The target, a STAS domain-containing protein from Streptomyces: MDPVECGHSAPAAAPGPRTYRTPSGTAWVVREPSPVPGTVVLSATGEFDLHTVRCLRQALAEARHEDGGRTVLDISQVCFGDSSFLHVLVAARSADPGFVLAGPVPRQLRQLFSLSGTQRMFTIVKDRAALGFG

The starting design, a helical minibinder of 73 residues: SEEEAKRIAREVMEIVEKRIDELSLEELKELASILIIFGLTSPTATLEELKEVAKYIQLLFKKIAREDAAQEQ

Structure prediction before any mutation:
């Protein structure tokens, strides 16, 4: 009985190299179309822990290589994150002053940020729509 | 100290292993905080130690979610 278990299913066929997955299928990151030039929008879905977080790390690293742009990570579909997930977010924030998390922030992640004392480290917007006119 | 941090993390994992069903919501959150911070900040934790800590963090969050759901009813 796992009340925190994610109910999301992996996309049946994610096209192209803009989807980052793990073999387990329990976590993935999709690069979304961005309405703002110079901004990369990523959407993370699923359960991110030591075994799955590498797909997020890869997506963020590739987004960073797109030269001086801002990276937005939508975390609204993340069902679970732990210290490994948090470490990746902290590293992304440290490497990119423009790094932004887009909500709504799921309850478990609000607890993760609160319990770790990292609430103030991130710029968090209500949702991706808040960024449509950057 | 780092050695003390590792000892505390191991003690917390043992408490979770043996007594998770006896813990209050506040105690569950306190233990989760300790393990999350250890996993985030330890400069010398091995991959094996981090895997072990991650297991117990997940167990604690599952229990916290069950307790939160029960209280919202």
């Amino acid at each position: 009985m796992d009340p925190v278990e994610c109910g999301h299913s992996a996309p049946a066929a994610a096209p192209g190299p803009r989807t980052y997955r793990t073999p387990s299928g329990t976590a993935w990151v999709v690069r979304e179309p961005s309405p703002v030039p110079g901004t990369v929008v990523l959407s993370a879905t699923g359960e991110f822990d030591l075994h799955t977080v590498r797909c997020l790390r890869q997506a963020l690293a590739e987004a960073r290589h797109e030269d001086g742009g801002r990276t937005v990570l939508d975390i609204s579909q993340v069902c679970f994150g732990d210290s490994s997930f948090l470490h990746v977010l902290v590293a992304a924030r440290s490497a990119d002053p423009g790094f932004v998390l887009a909500g709504p922030v799921p309850r478990q992640l609000r607890q993760l940020f609160s319990l770790s004392g990292t609430q103030r480290m991130f710029t968090i917007v209500k949702d991706r729509a808040a960024l449509g006119f950057g | 100290s780092e050695e003390e941090a590792k000892r505390i993390a191991r003690e917390v994992m043992e408490i979770v292993e043996k007594r998770i069903d006896e813990l209050s919501l506040e105690e569950l959150k306190e233990l989760a905080s300790i393990l999350i911070i250890f996993g985030l900040t330890s400069p010398t934790a091995t991959l094996e130690e981090l895997k072990e800590v991650a297991k117990y963090i997940q167990l604690l969050f599952k229990k916290i979610a069950r307790e939160d759901a029960a209280q919202e009813q």

The site combines helices and loops of the target. From the binder's second helix, Ser33 and Ile36 meet the helical patch around target Leu115, and Leu40 reaches target Leu86 and His87. The binder's third helix runs from target Leu50, past Phe80, to Arg107 and Gln111.

All structures and binding outcomes here are computed, and none comes from an experiment. Each round makes one replacement in the parent, meaning the best design so far.

## Round 1: L40Q

With L40Q introduced, the binder's predicted affinity falls. Binder Leu40 rests against target Leu86 and His87, whereas the glutamine variant cannot be placed reliably. Glutamine is similar in size but ends in a polar amide, which suggests that this spot prefers a nonpolar side chain. Leu40 stays.

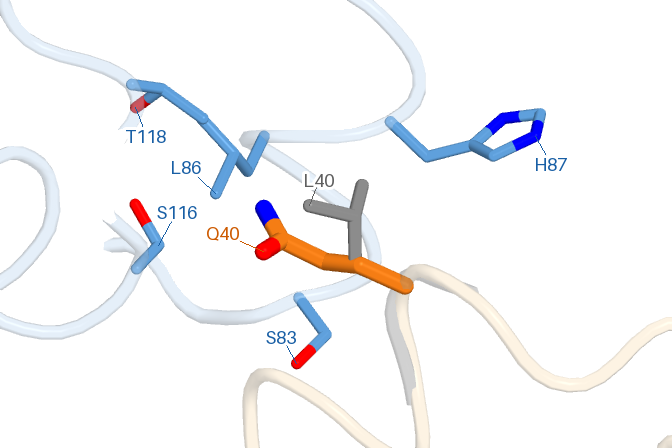
L40Q laid onto the parent's pose near target Leu86 and His87, with the old side chain gray, the new one orange and target residues blue. These views use one predicted model apiece and draw its polar contacts as dashes; the text counts only contacts that most of the models share.

## Round 2: F61I

For F61I, the prediction is a decline from the parent. Phe61, on the binder's third helix, lies among target Phe80, Gln108, Leu112 and Leu115. With isoleucine, the binding arrangement is uncertain. A shorter, branched side chain probably cannot cover the surface that the flat ring does, and the parent is kept.

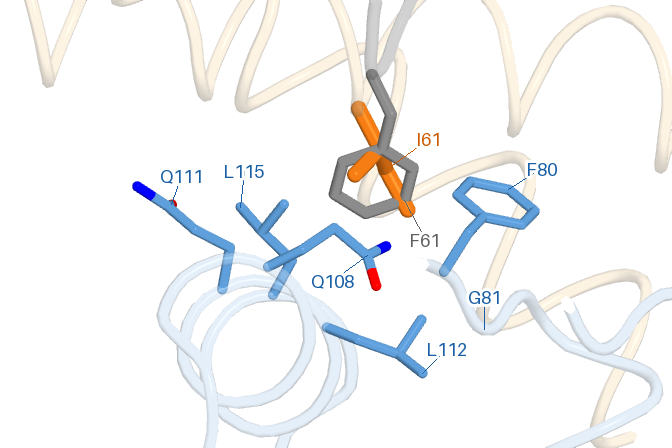
F61I among target Phe80, Gln108, Leu112 and Leu115.

## Round 3: A54N

If A54N is made, the binder is expected to bind far better. Ala54, on its third helix, only grazes target Asp82. Asparagine sits against that residue and hydrogen-bonds to target Ser84 and to both the backbone and side chain of Ser83. Elsewhere, binder Ile37 gains contact with target Ser116, while the backbone of binder Ile36 loses its hydrogen bond to Ser83.

An amide can both donate and accept hydrogen bonds, which likely suits this polar junction of loop and helix. The variant becomes the parent.

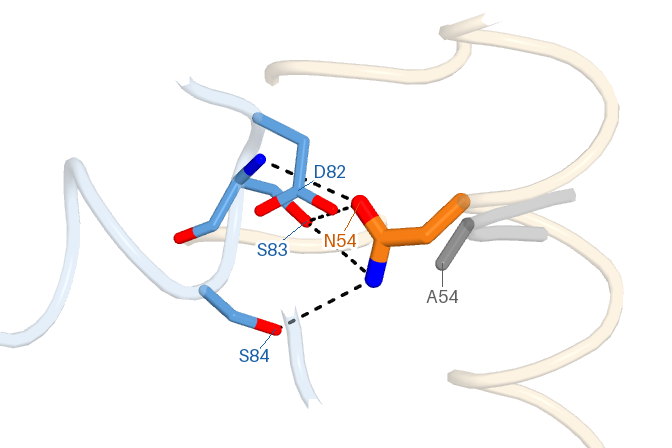
A54N beside target Asp82, Ser83 and Ser84.

## Round 4: I57L

I57L is predicted to leave the binder far less able to bind. Ile57, a helical turn from Asn54, presses against target Asp82, which leucine hardly reaches. Binder Asn54 also loses its hydrogen bonds to target Ser83, although the Ile36 backbone bond returns. Isoleucine and leucine differ only in branching, so shape here may help hold Asn54 in register. Ile57 is retained.

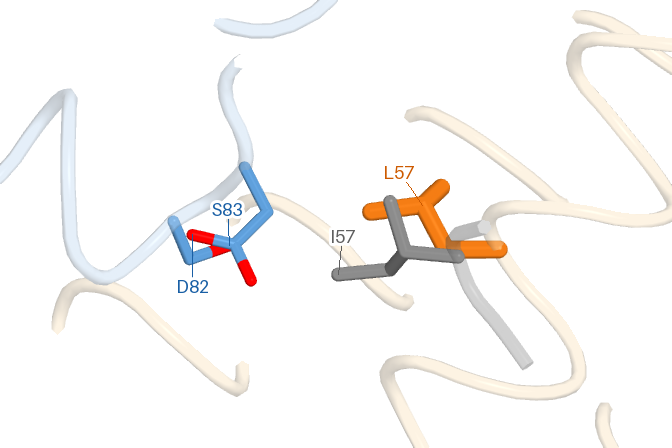
I57L next to target Asp82 and Ser83.

## Round 5: I37L

With I37L introduced, computed affinity falls sharply. Ile37, on the binder's second helix, touches target Ser116 in the parent, but the variant yields no dependable model of the complex. Branching may matter again, though this modest contact does not explain so large a loss. The replacement is dropped.

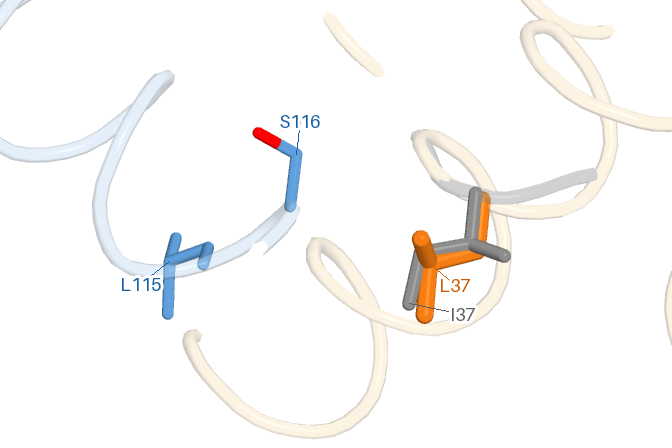
I37L near target Leu115 and Ser116.

## Round 6: K51L

The predicted affinity of K51L is an improvement over the parent. Lys51, on the binder's third helix, lies against target Leu50 and His51 without forming a salt bridge. Leucine keeps the Leu50 contact and plausibly offers that hydrophobic loop residue a more suitable partner. Binder Asn54 loses its hydrogen bond to target Ser84, apparently an affordable cost. K51L is carried forward with A54N.

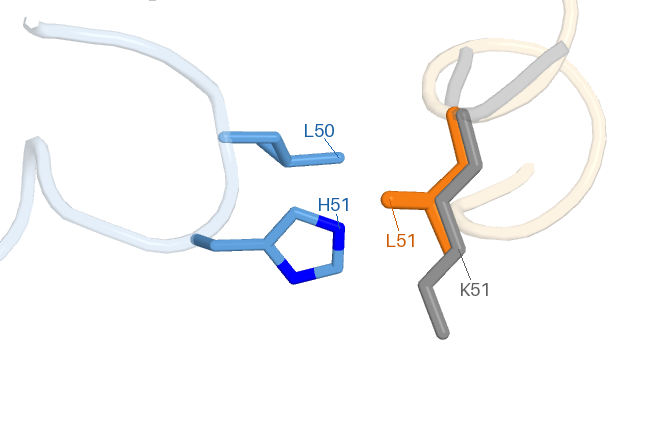
K51L beside target Leu50 and His51.

## Round 7: I36K

If I36K is made, the binder is expected to bind far worse. Ile36, on its second helix, nestles against target Leu112, Leu115 and Ser116. The lysine variant has no well-defined position on the target. Burying a charge against leucines is the likely difficulty, and Ile36 stays.

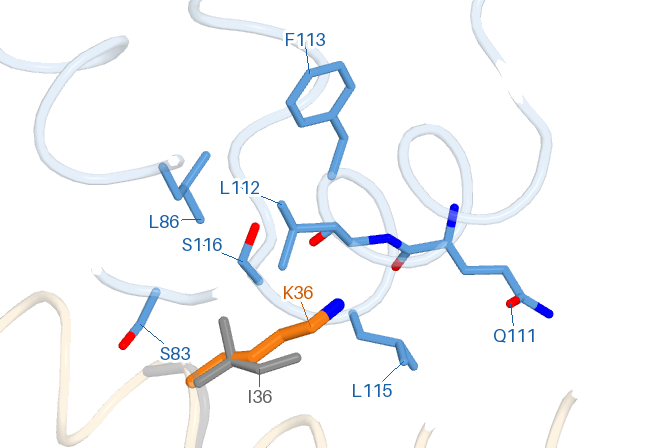
I36K laid onto the parent's pose near target Leu112, Leu115 and Ser116.

## Round 8: F61Y

F61Y is predicted to leave the binder much less able to bind. Tyrosine preserves the ring that meets target Phe80, Leu112 and Leu115, yet no convincing complex emerges. Its added hydroxyl may lack room or a hydrogen-bonding partner, so being aromatic seems insufficient. The parent is unchanged.

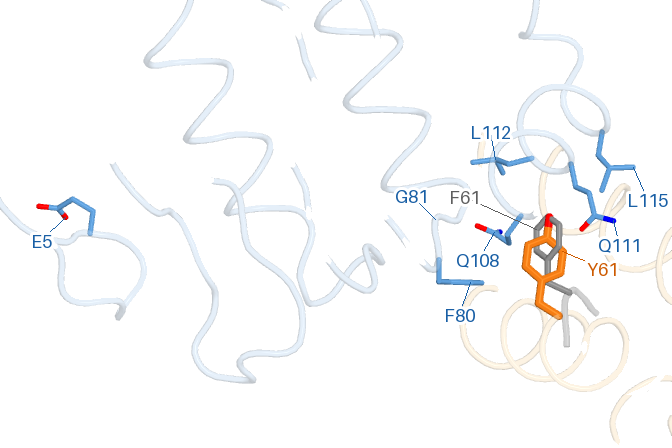
F61Y with target Phe80, Gly81, Gln108, Leu112 and Leu115.

## Round 9: F61N

With F61N introduced, modelled affinity drops steeply. A small polar amide takes the place of the ring that spans target Phe80 and the nearby leucines, and the binder's placement becomes unreliable. Lost hydrophobic contact is the simplest reading. Phe61 remains.

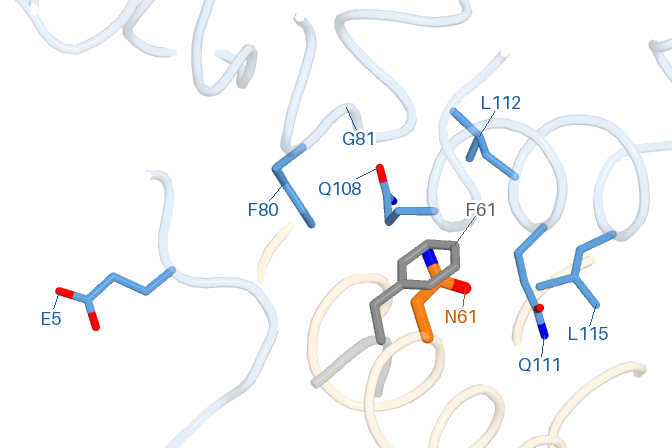
F61N near target Phe80, Gln108, Leu112 and Leu115.

## Round 10: L40G

For L40G, the prediction is a large decline from the parent. Glycine offers no side chain to target Leu86 and His87, and the model settles on no trustworthy arrangement. Its flexible backbone may also destabilize the binder's second helix. The variant is set aside.

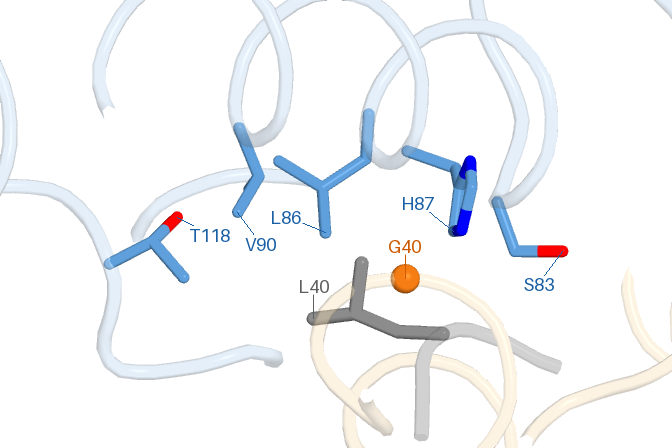
L40G facing target Leu86, His87 and Val90.

## Round 11: L40V

If L40V is made, the binder is expected to bind about equally well. Valine maintains leucine's contacts with target Leu86 and His87 and also touches Ser83. Taken with glutamine and glycine, this suggests that position 40 needs a nonpolar side chain but allows some latitude in size. With no clear gain, the parent keeps Leu40.

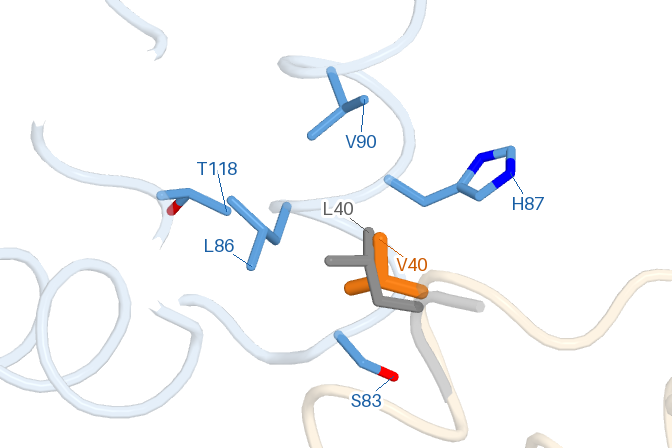
L40V beside target Ser83, Leu86 and His87.

## Round 12: I36N

I36N is predicted to leave the binder far less able to bind. Isoleucine's fit against target Leu112, Leu115 and Ser116 gives way to an uncertain complex. Since asparagine is neutral, charge alone cannot account for both results at this position. More likely the patch needs a hydrophobic partner, and Ile36 is kept.

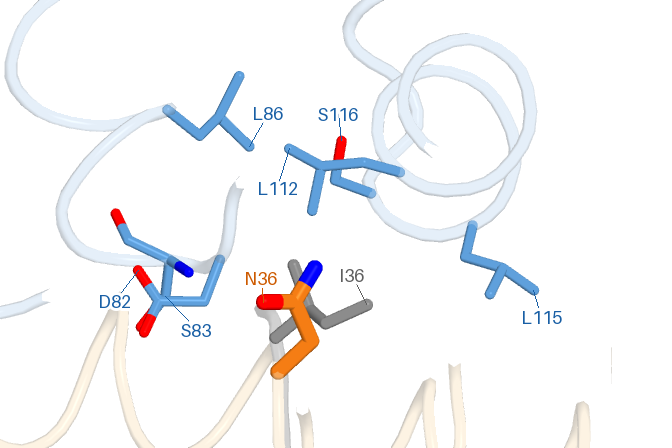
I36N near target Leu112, Leu115 and Ser116.

## Round 13: L50F

With L50F introduced, predicted affinity falls a long way. The binder's Leu50, on its third helix, only brushes the target residue that happens also to be Leu50. Phenylalanine makes fuller contact, but binder Asn54 loses its hydrogen bond to the side chain of target Ser83. The bulkier ring may nudge the helix out of position, gaining one contact at the expense of a more useful one. The parent stands.

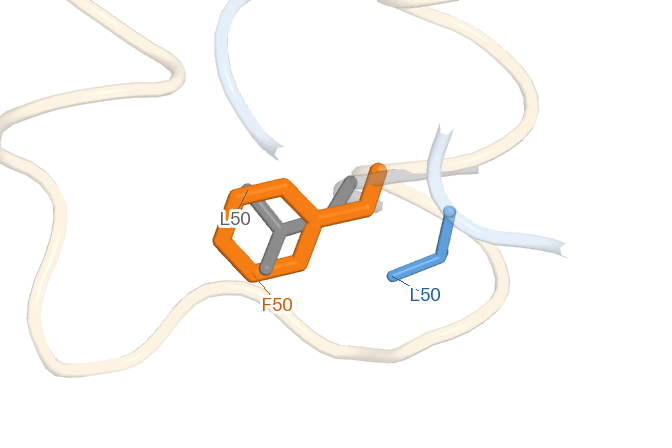
The binder's L50F replacement opposite target Leu50.

## Round 14: L51P

The computed affinity of L51P marks a decline from the parent. Binder Leu51 leans on target Leu50, while proline makes no lasting contact. Binder Leu47 also parts from target Leu50, and Asn54 loses its contact with target Asp82 and its bond to the Ser83 side chain, though the Ile36 backbone bond reappears. Proline lacks the backbone hydrogen that a helix needs, so distortion could explain losses on both sides of it. Leu51 stays.

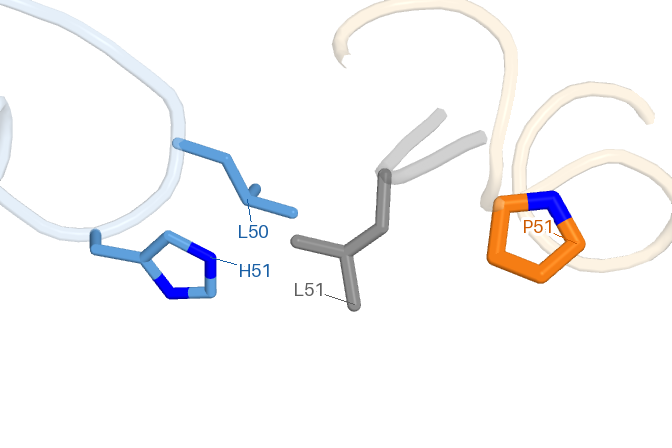
L51P next to target Leu50 and His51.

## Round 15: F61D

If F61D is made, the binder is expected to bind far worse. The variant cannot be positioned with confidence. Aspartate removes the ring and would bring a negative charge among target Phe80, Leu112 and Leu115, where shedding its water is probably costly. Phe61 is retained.

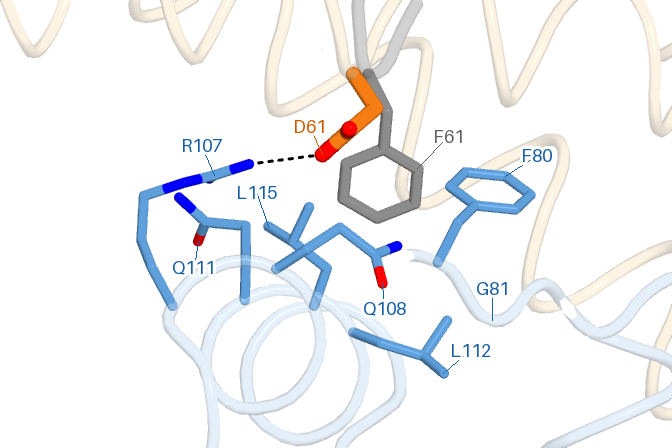
F61D among target Phe80, Gln108, Leu112 and Leu115.

## Round 16: N54Y

N54Y is predicted to leave the binder much less able to bind. Tyrosine spreads across target Leu50, Asp82, Ser83 and Ser84 but forfeits asparagine's hydrogen bonds to Ser83. Broader contact seems a poor substitute for well-aligned polar groups. The bond from the binder's Ile36 backbone to target Ser83 returns, again without rescuing the variant, and Asn54 remains.

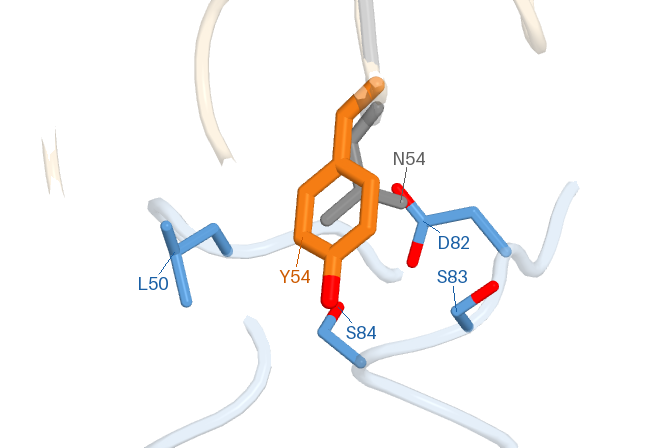
N54Y with target Leu50, Asp82, Ser83 and Ser84.

## Round 17: N54D

With N54D introduced, modelled affinity falls. Aspartate has nearly asparagine's shape, but it loses the hydrogen bonds to target Ser83 and puts a negative charge near target Asp49 and Asp82, which probably repel it. Binder Gln58 gains a hydrogen bond to Asp49, while binder Leu47 loses touch with target Leu50. The parent keeps its neutral amide.

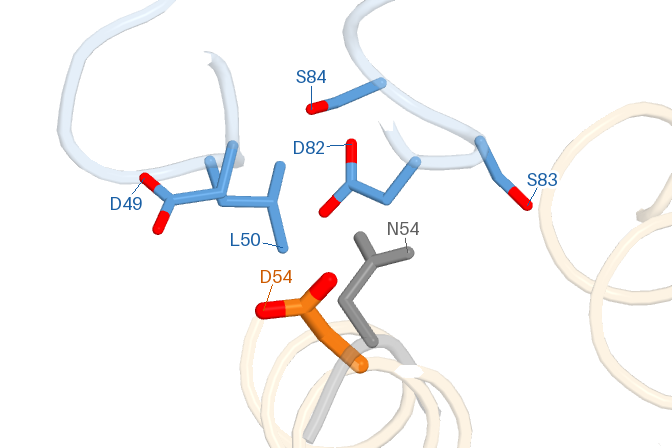
N54D near target Asp49, Asp82 and Ser83.

## Round 18: Q58R

For Q58R, the prediction is an improvement over the parent. Gln58, on the binder's third helix, lies against target Phe80. Arginine preserves that contact and adds salt bridges to target Glu47 and Asp49. Its length and positive charge appear well matched to this acidic loop, and the replacement is adopted.

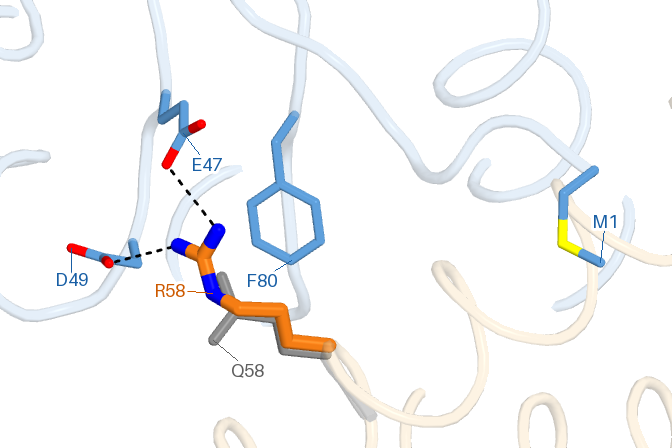
Q58R with target Glu47, Asp49 and Phe80.

## The resulting design

The best design overall carries K51L, A54N and Q58R: SEEEAKRIAREVMEIVEKRIDELSLEELKELASILIIFGLTSPTATLEELLEVNKYIRLLFKKIAREDAAQEQ

It is predicted to bind far better than the starting design, and its interface is modelled with confidence.

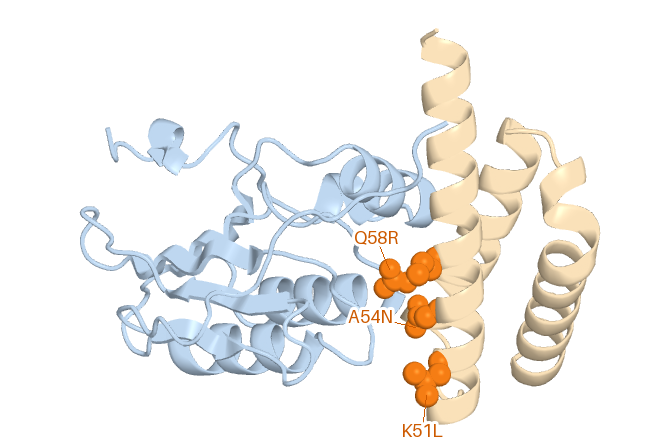
The whole final complex, with the target pale blue, the binder pale orange and the side chains changed by K51L, A54N and Q58R as orange spheres.

## What this target wants

The predictions favor hydrophobic side chains of particular shapes. Binder Phe61 bridges target Phe80 and the Leu112 and Leu115 patch, outperforming every alternative tried, and binder Ile36 covers the same leucines. Position 40 accepts leucine or valine against target Leu86 and His87, while leucine at 51 suits target Leu50. Isoleucine is preferred to leucine at binder positions 37 and 57.

On the polar surface, they favor asparagine at 54 to hydrogen-bond with target Ser83, and arginine at 58 to pair with target Glu47 and Asp49. Binder Asp68 and Glu72 also form salt bridges with target Arg107, although no round tests their value.

The predictions argue against polar or charged replacements at binder positions 36, 40 and 61, even the single hydroxyl of tyrosine at 61. They also disfavor a negative charge at 54, glycine or proline at the helical positions tried, and bulky rings at 50 or 54 that add contact while disturbing the hydrogen bonding to target Ser83.